Biochemist: A phenylalanine juts from a helix at one edge of this site, on a GNAT family N-acetyltransferase from Xanthobacteraceae.

The target sequence is: MNLTLHAPCNRVDLGEVYGEVSPFKWTVACQQLRMGPSYAVRDAGARALACGGFIPLGDAWENWFHAAPAAAPHMRRVLALARLTFADLPHSDPRPVETIVRTPAGARIARLLGFRRALAIDGLEIWRRDPWAVS

Our starting design, a 90-residue minibinder, is: MSEKKKKKLVKIFEKRIDEHFKKRGKNDDRSKITRRLAYSFANSIIYLIADDDDDDDDDDEEKLEKGFEKLLKLVDNSKEFIDIYFKNFQ

This is the structural model for those sequences.
């Protein structure tokens, strides 16, 4: 199956990936698209399998990422495309990239994307990487 | 409210969050994580309240200040705040 990377992510992509969510969660997700660069991974039928992006928050870029259940068999290909998105971050804002990890699967994904664990409390972790590090 | 003004408010609220955590004097991993999540939550408050397309910016600023004051009180109990954060943001 051929997957393609698109920028920016749009509301249709978000809807296909999130499915049913509360109005609050939907509003926040749509606003994430306006706060920084965003991306969608779509299948050959143009259905979104995953969405993600970067938001400047404090002294870091927050990397958000959501995948539909249908992405699971294709996750290696999804992550290969996601890895390309770090290069687009503006060199004028060299902040480290951070992502929130709450599960072992999330930790494996973050490690594959070149993150390393930086902060941890009971089952909640912040993982960090240099925005343009070779991984 | 304009995107430029929203971004300016984000920076202002981030500075106020920094001052709040500095006054508390803790710099352990829990405090660092809580502060990080507080930045994200404050940003969401600005966009939820200020993205309303009415003409009353003064009303928006009053609502923002009240919401932000509630956030600062909430982060004093990091376990409760973290639970609320993930209930709202996954």

How do they meet?

Structural biologist: The structures and all effects on binding are computed, not measured, and reflect how a prediction model judges the interface. That phenylalanine is target F24, and binder L48, N88 and F89 gather around it. The binder's second helix also crosses the target's strands, placing I33 against target L119, A120, I121 and L124. Binder E3 and D51 form salt bridges with target R34.

Biochemist: Call the best binder at any point the parent sequence. What do E14D, S40R, N43H and Q90L do to it in the first trial?

Structural biologist: Together they are predicted to be damaging. The shorter D14 loses a hydrogen bond to the backbone of target G58. R40 reaches target L57, H43 keeps the asparagine's partners, and L90 engages target K25, I100 and R102, while binder I82 leaves target L124. The losses may outweigh the gains, but no replacement can be singled out.

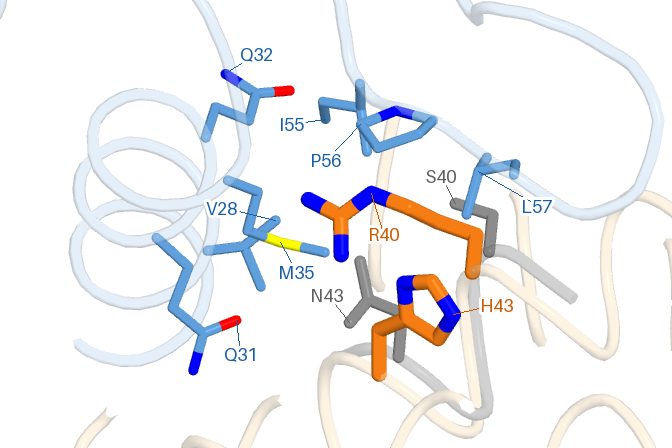
Binder S40R and N43H near target M35 and L57, with old side chains gray, new ones orange and target residues blue. The close-ups each come from a single predicted structure, whose polar contacts are dashed; the text follows the consensus of the predictions, so the two can differ.

Biochemist: What about S40N with Y47F?

Structural biologist: That pair is predicted to be strongly deleterious. N40 rests against target L57, which serine only grazes, and F47 lies on target Q31 and M35 just as tyrosine does. These contacts don't explain the drop.

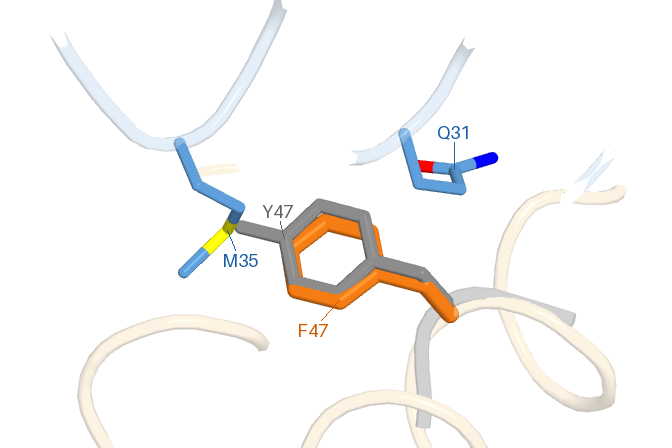
Binder Y47F beside target Q31 and M35.

Biochemist: And E14I, R30K, N88A and Q90D?

Structural biologist: They are predicted to be severely damaging. I14 touches target L57 and G58, but its side chain cannot hydrogen-bond, and K30 lacks the arginine's salt bridge to target D122. A88 stays on target F24, and D90 adds a backbone hydrogen bond to target K25. The two lost polar links are plausible causes.

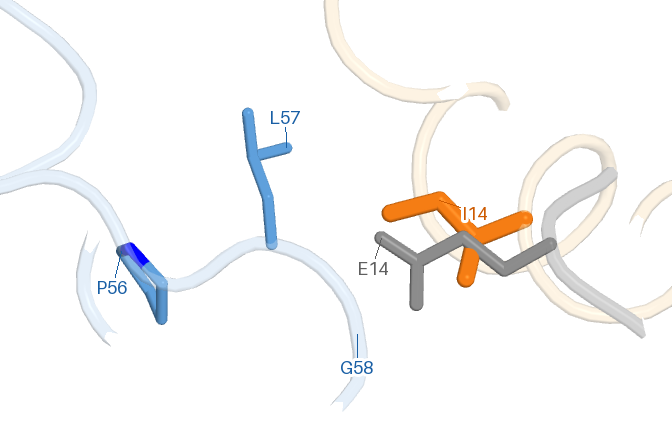
Binder E14I beside target P56, L57 and G58.

Biochemist: How does R30E with Q90L fare?

Structural biologist: The predicted effect is deleterious. L90 gains contact with target K25 and R102, but E30 nearly lets go of target I121 and cannot pair with the acidic target D122. Reversing that charge may be the cost here.

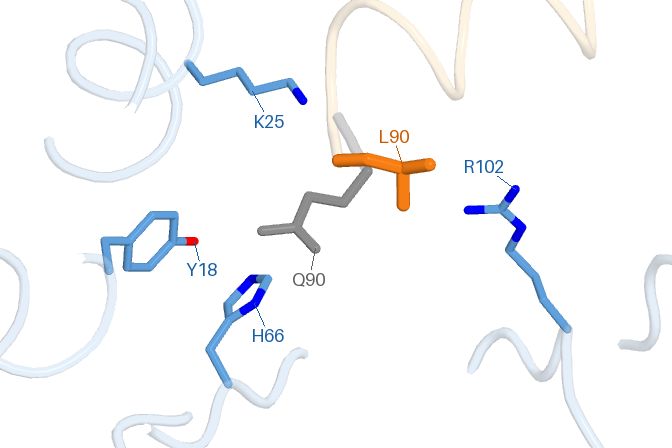
Binder Q90L near target K25 and R102.

Biochemist: The next trial combines E3D, I33L, Y85F and F89L.

Structural biologist: Conservative as they look, they are predicted to be very damaging. D3 keeps the bridge to target R34, and F85 gains target I100 and L124. However, L33 trades target L119 and A120 for I126, L89 leaves target F24 and V28, and binder N88 also leaves that phenylalanine. Side-chain shape may matter as much as hydrophobicity.

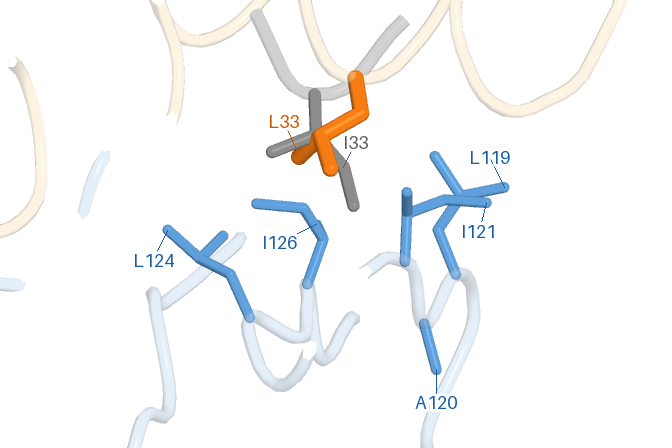
Binder I33L among target L119, A120, I121, L124 and I126.

Biochemist: What happens with I12K, S40R, L48F and N88R?

Structural biologist: This set is predicted to be advantageous, and all four enter the parent sequence. Where serine scarcely reaches the target, R40 lies along target I55 and L57, hydrogen-bonds to Q32 and forms a salt bridge with E62. Arginine's long aliphatic stem and charged tip suit such a mixed surface. F48 and R88 keep their predecessors' partners, and K12 makes no stable contact. Binder D29 gains a bond to the backbone of target A120, while R30 loses its bridge. R40 looks the likeliest contributor, though it also appears in the first trial without those polar contacts, so context seems to matter.

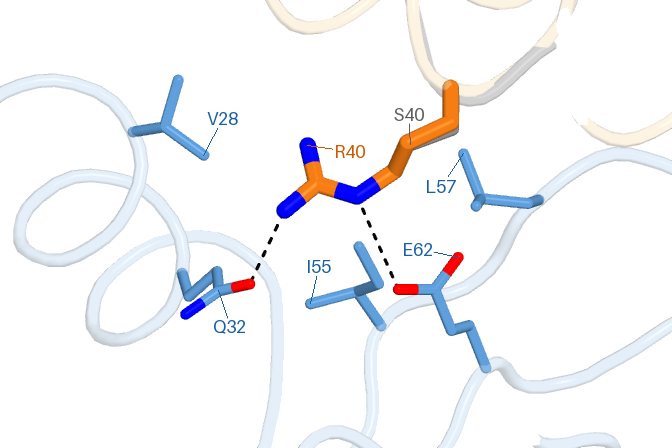
Binder S40R among target Q32, I55, L57 and E62.

Biochemist: On that parent sequence, what do L37F and S44N do?

Structural biologist: They are predicted to be deleterious. F37 presses on target I100 and L124, which leucine only brushes, while N44, like serine, makes glancing contact. Binder I33 loses target L124, and D29 loses its new bond. The ring may be displacing its neighbors.

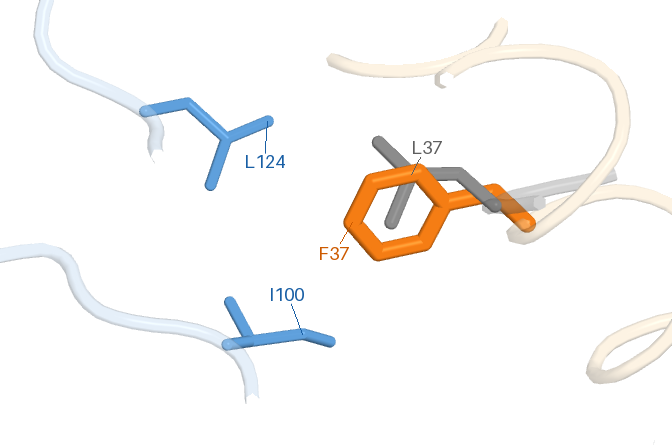
Binder L37F beside target I100 and L124.

Biochemist: And K7N, I82M, F86V and F89H?

Structural biologist: The prediction is that they are damaging. V86 loses target I100 and L124, H89 loses target V28, and M82 moves from target L124 to I121. Position 7 has little contact either way. Thinner hydrophobic cover from the binder's fourth helix is a reasonable explanation.

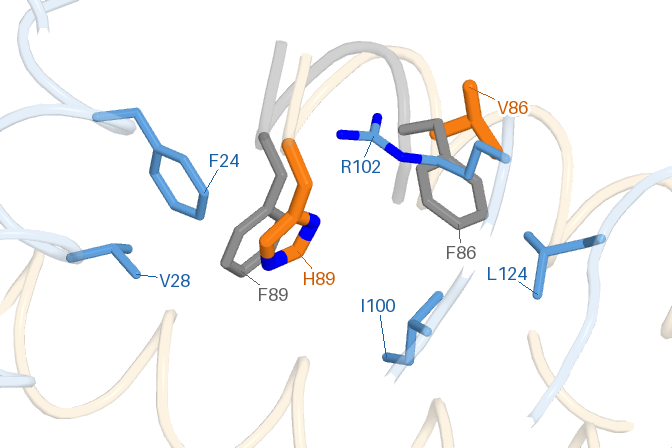
Binder F86V and F89H near target F24, V28, I100, R102 and L124.

Biochemist: What about E3P, E14K, I33L and D51N?

Structural biologist: That combination is predicted to be strongly deleterious. In the parent sequence, the three acids bond to target R34, G58 and Q31, and I33 nestles among five target residues. The variant cannot be placed reliably on the target, so its new contacts are unknown.

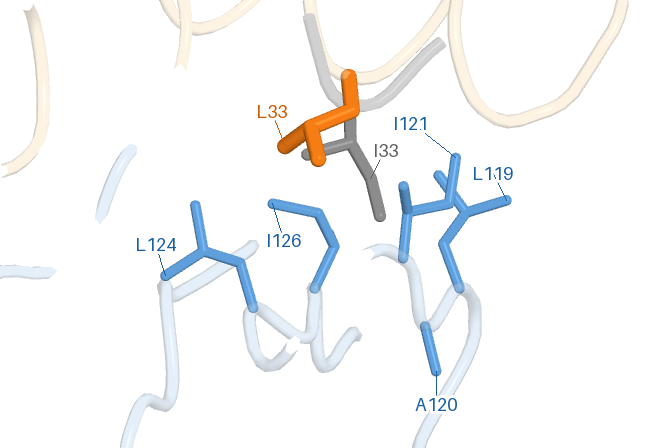
Binder I33L with target L119, A120, I121, L124 and I126.

Biochemist: How about S44N with R88Y?

Structural biologist: The pair is predicted to be beneficial, and both join the parent sequence. Y88 sits on target F24 as arginine does, but offers an aromatic ring to an aromatic partner. N44 only skims target V28, Q31 and M35, yet nearby binder F48 gains target V28, and Y47 gains a backbone hydrogen bond with target Q31. Either replacement could be responsible.

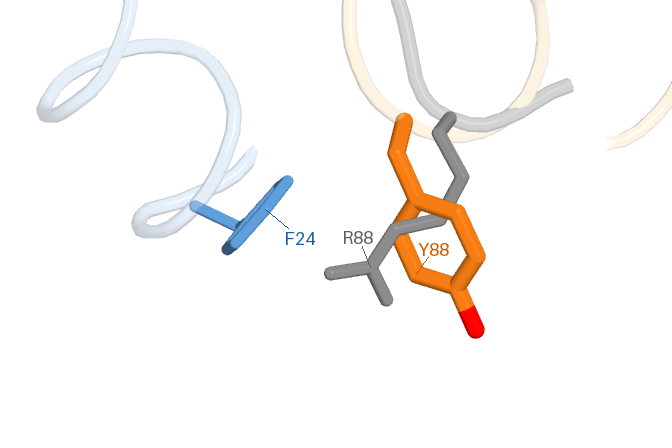
Binder R88Y beside target F24.

Biochemist: Next come R40H and N43W.

Structural biologist: They are predicted to be severely damaging. H40 retains target L57 but loses Q32, I55 and E62, while the much larger W43 meets only the same target M35 and L57. Histidine probably lacks the reach and steady charge to stand in for arginine, though tryptophan's bulk may contribute.

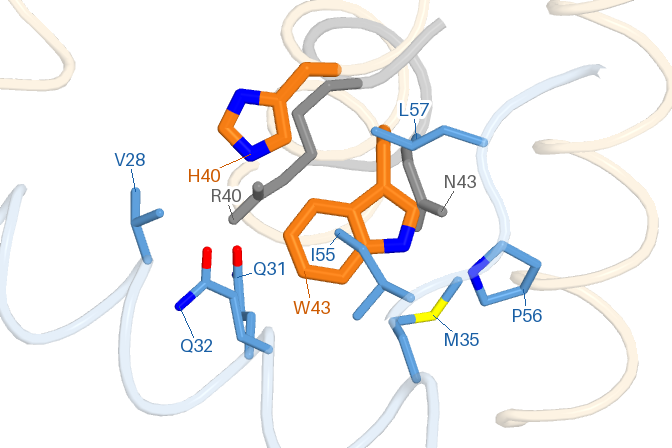
Binder N43W and R40H near target Q32, M35, I55 and L57.

Biochemist: What do E14D and R30E do together?

Structural biologist: Their predicted effect is neutral, so the parent sequence stays. This time D14 keeps the bond to target G58. E30 again drifts from target I121, but R30 has no salt bridge to lose in this parent sequence, which may explain the tolerance.

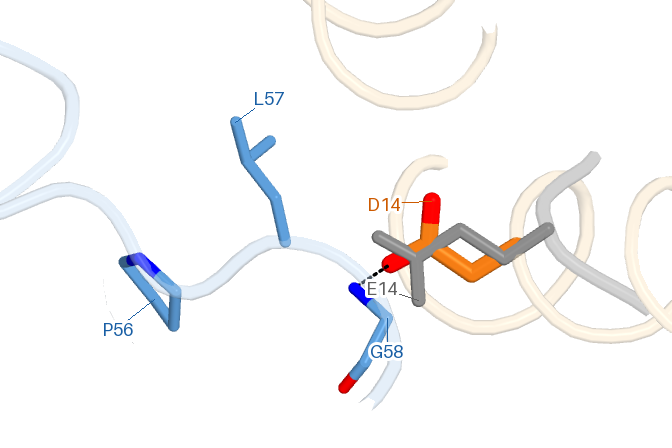
Binder E14D beside target P56, L57 and G58.

Biochemist: And K32R with N43H?

Structural biologist: These are predicted to be tolerated, with no clear gain, and neither is kept. R32 stays on target L119, although close to the like charge of target R128. H43 covers target M35 and L57 as asparagine does.

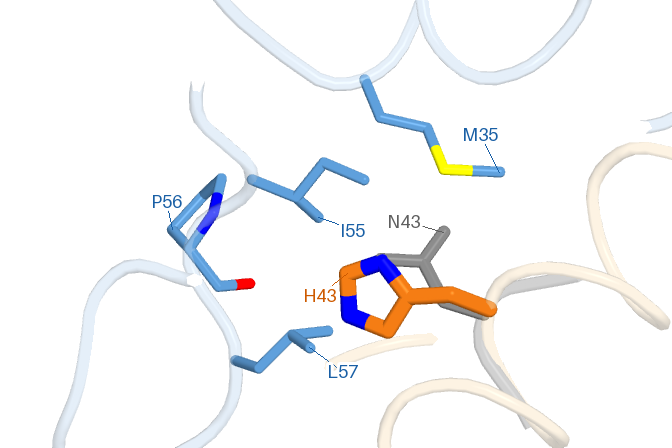
Binder N43H near target M35 and L57.

Biochemist: What comes of E3Q, L37W, F86H and F89L?

Structural biologist: A strongly deleterious effect is predicted. Q3 gives up the bridge to target R34, H86 loses target I100 while bonding to R102, and L89 loses target F24. W37 gains target I100, L124 and I126, but binder E14 and D29 lose their bonds to the target backbone. Any of these losses could count.

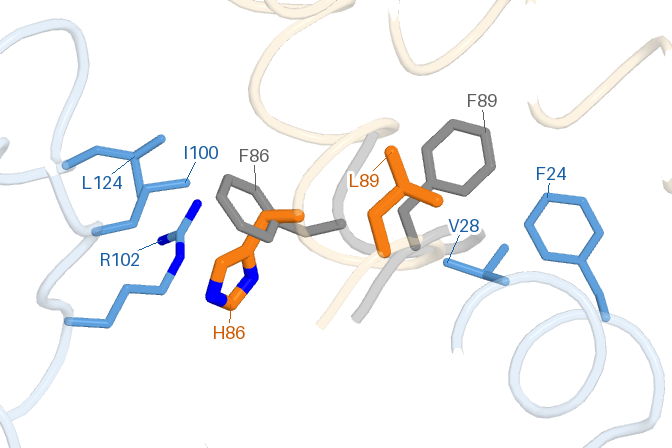
Binder F86H and F89L near target F24, V28, I100 and R102.

Biochemist: Suppose K32R is paired with L37F.

Structural biologist: That is predicted to be very damaging. R32 behaves as before, and F37 again settles on target I100 and L124 while binder I33 loses L124 and D29 loses its backbone partner. Since K32R is tolerated alongside N43H, suspicion falls on bulk at position 37.

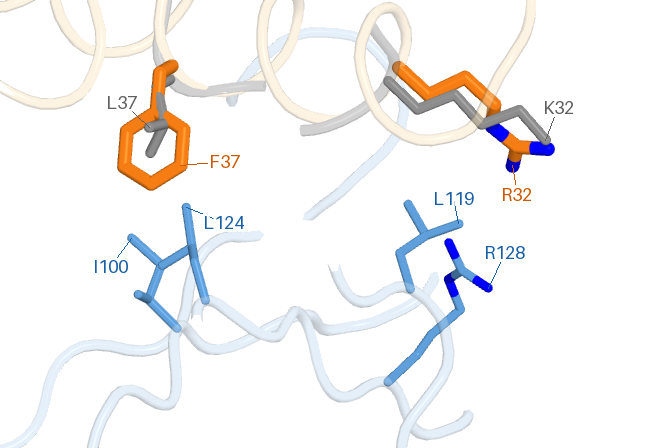
Binder L37F and K32R near target I100, L119, L124 and R128.

Biochemist: What about Y47L, F48Y, Y88A and Q90M?

Structural biologist: The set is predicted to be deleterious. L47 loses target R34, Y48 loses target V28, A88 hardly reaches target F24, and M90 lacks the backbone hydrogen bond that Q90 now makes to target K25. Several small losses along this target helix probably add up.

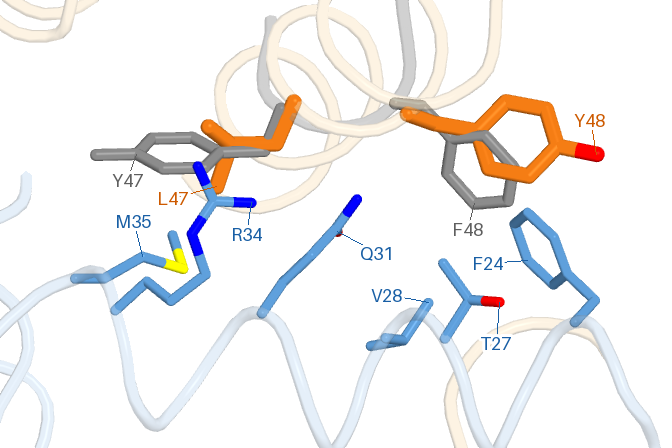
Binder Y47L and F48Y near target F24, V28, Q31, R34 and M35.

Biochemist: And E3S, E14H, R30E and I33V?

Structural biologist: They are predicted to be severely damaging. S3 loses target R34, the smaller V33 loses target A120 and I126, and E30 loosens from target I121. H14 preserves the bond to target G58, but binder R40 slips from target Q32 and I55, so the cost may be spread widely.

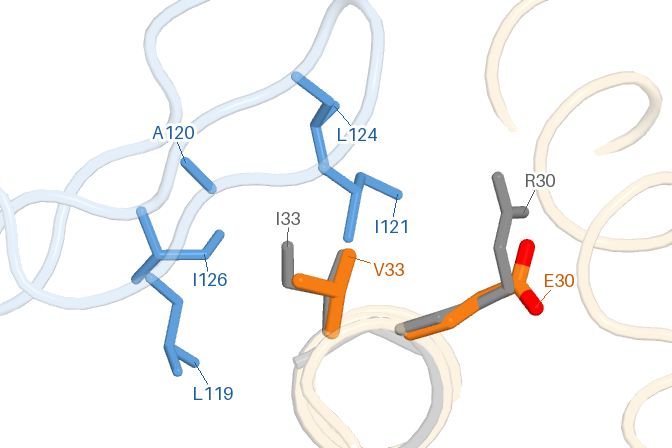
Binder I33V and R30E among target L119, A120, I121, L124 and I126.

Biochemist: How does E14I with F86Q fare?

Structural biologist: This pair is predicted to be strongly deleterious. I14 again forfeits the hydrogen bond to target G58, and polar Q86 keeps target L124 but loses I100 and R102. Binder R40 and D29 also lose hydrogen bonds. Both replacements plausibly put the wrong chemistry in place.

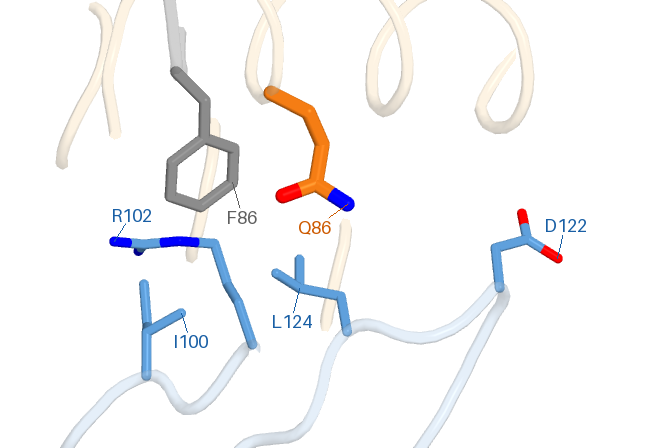
Binder F86Q near target I100, R102 and L124.

Biochemist: Which design is best overall?

Structural biologist: The one carrying I12K, S40R, S44N, L48F and N88Y relative to the start. Together these are predicted to be strongly advantageous, and the interface is modelled with confidence.

Its sequence is: MSEKKKKKLVKKFEKRIDEHFKKRGKNDDRSKITRRLAYRFANNIIYFIADDDDDDDDDDEEKLEKGFEKLLKLVDNSKEFIDIYFKYFQ

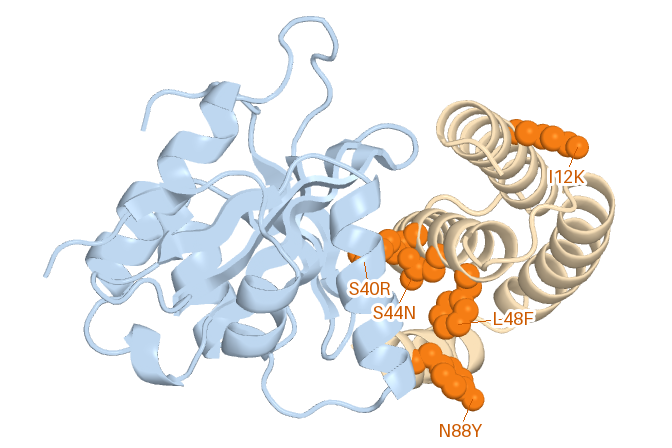
The whole final complex, with the target pale blue, the binder pale orange and side chains that differ from the start as orange spheres.

Biochemist: So what does this target want from a binder?

Structural biologist: The predictions favor arginine at binder position 40, reaching across target I55 and L57 to Q32 and E62. They favor aromatic rings at 48, 88 and 89 around target F24, tyrosine at 47 against target Q31 and M35, phenylalanine at 86 over target I100 and L124, and isoleucine at 33 against target L119 through I126. At the edges, they favor acids at 3 and 51 for target R34, and a side chain at 14 that can hydrogen-bond to target G58.

They disfavor large rings at binder position 37, and smaller or more polar residues at 86 and 89. Because the replacements come in groups, each preference is an inference, but an added contact generally seems a poor trade when it dislodges those around it.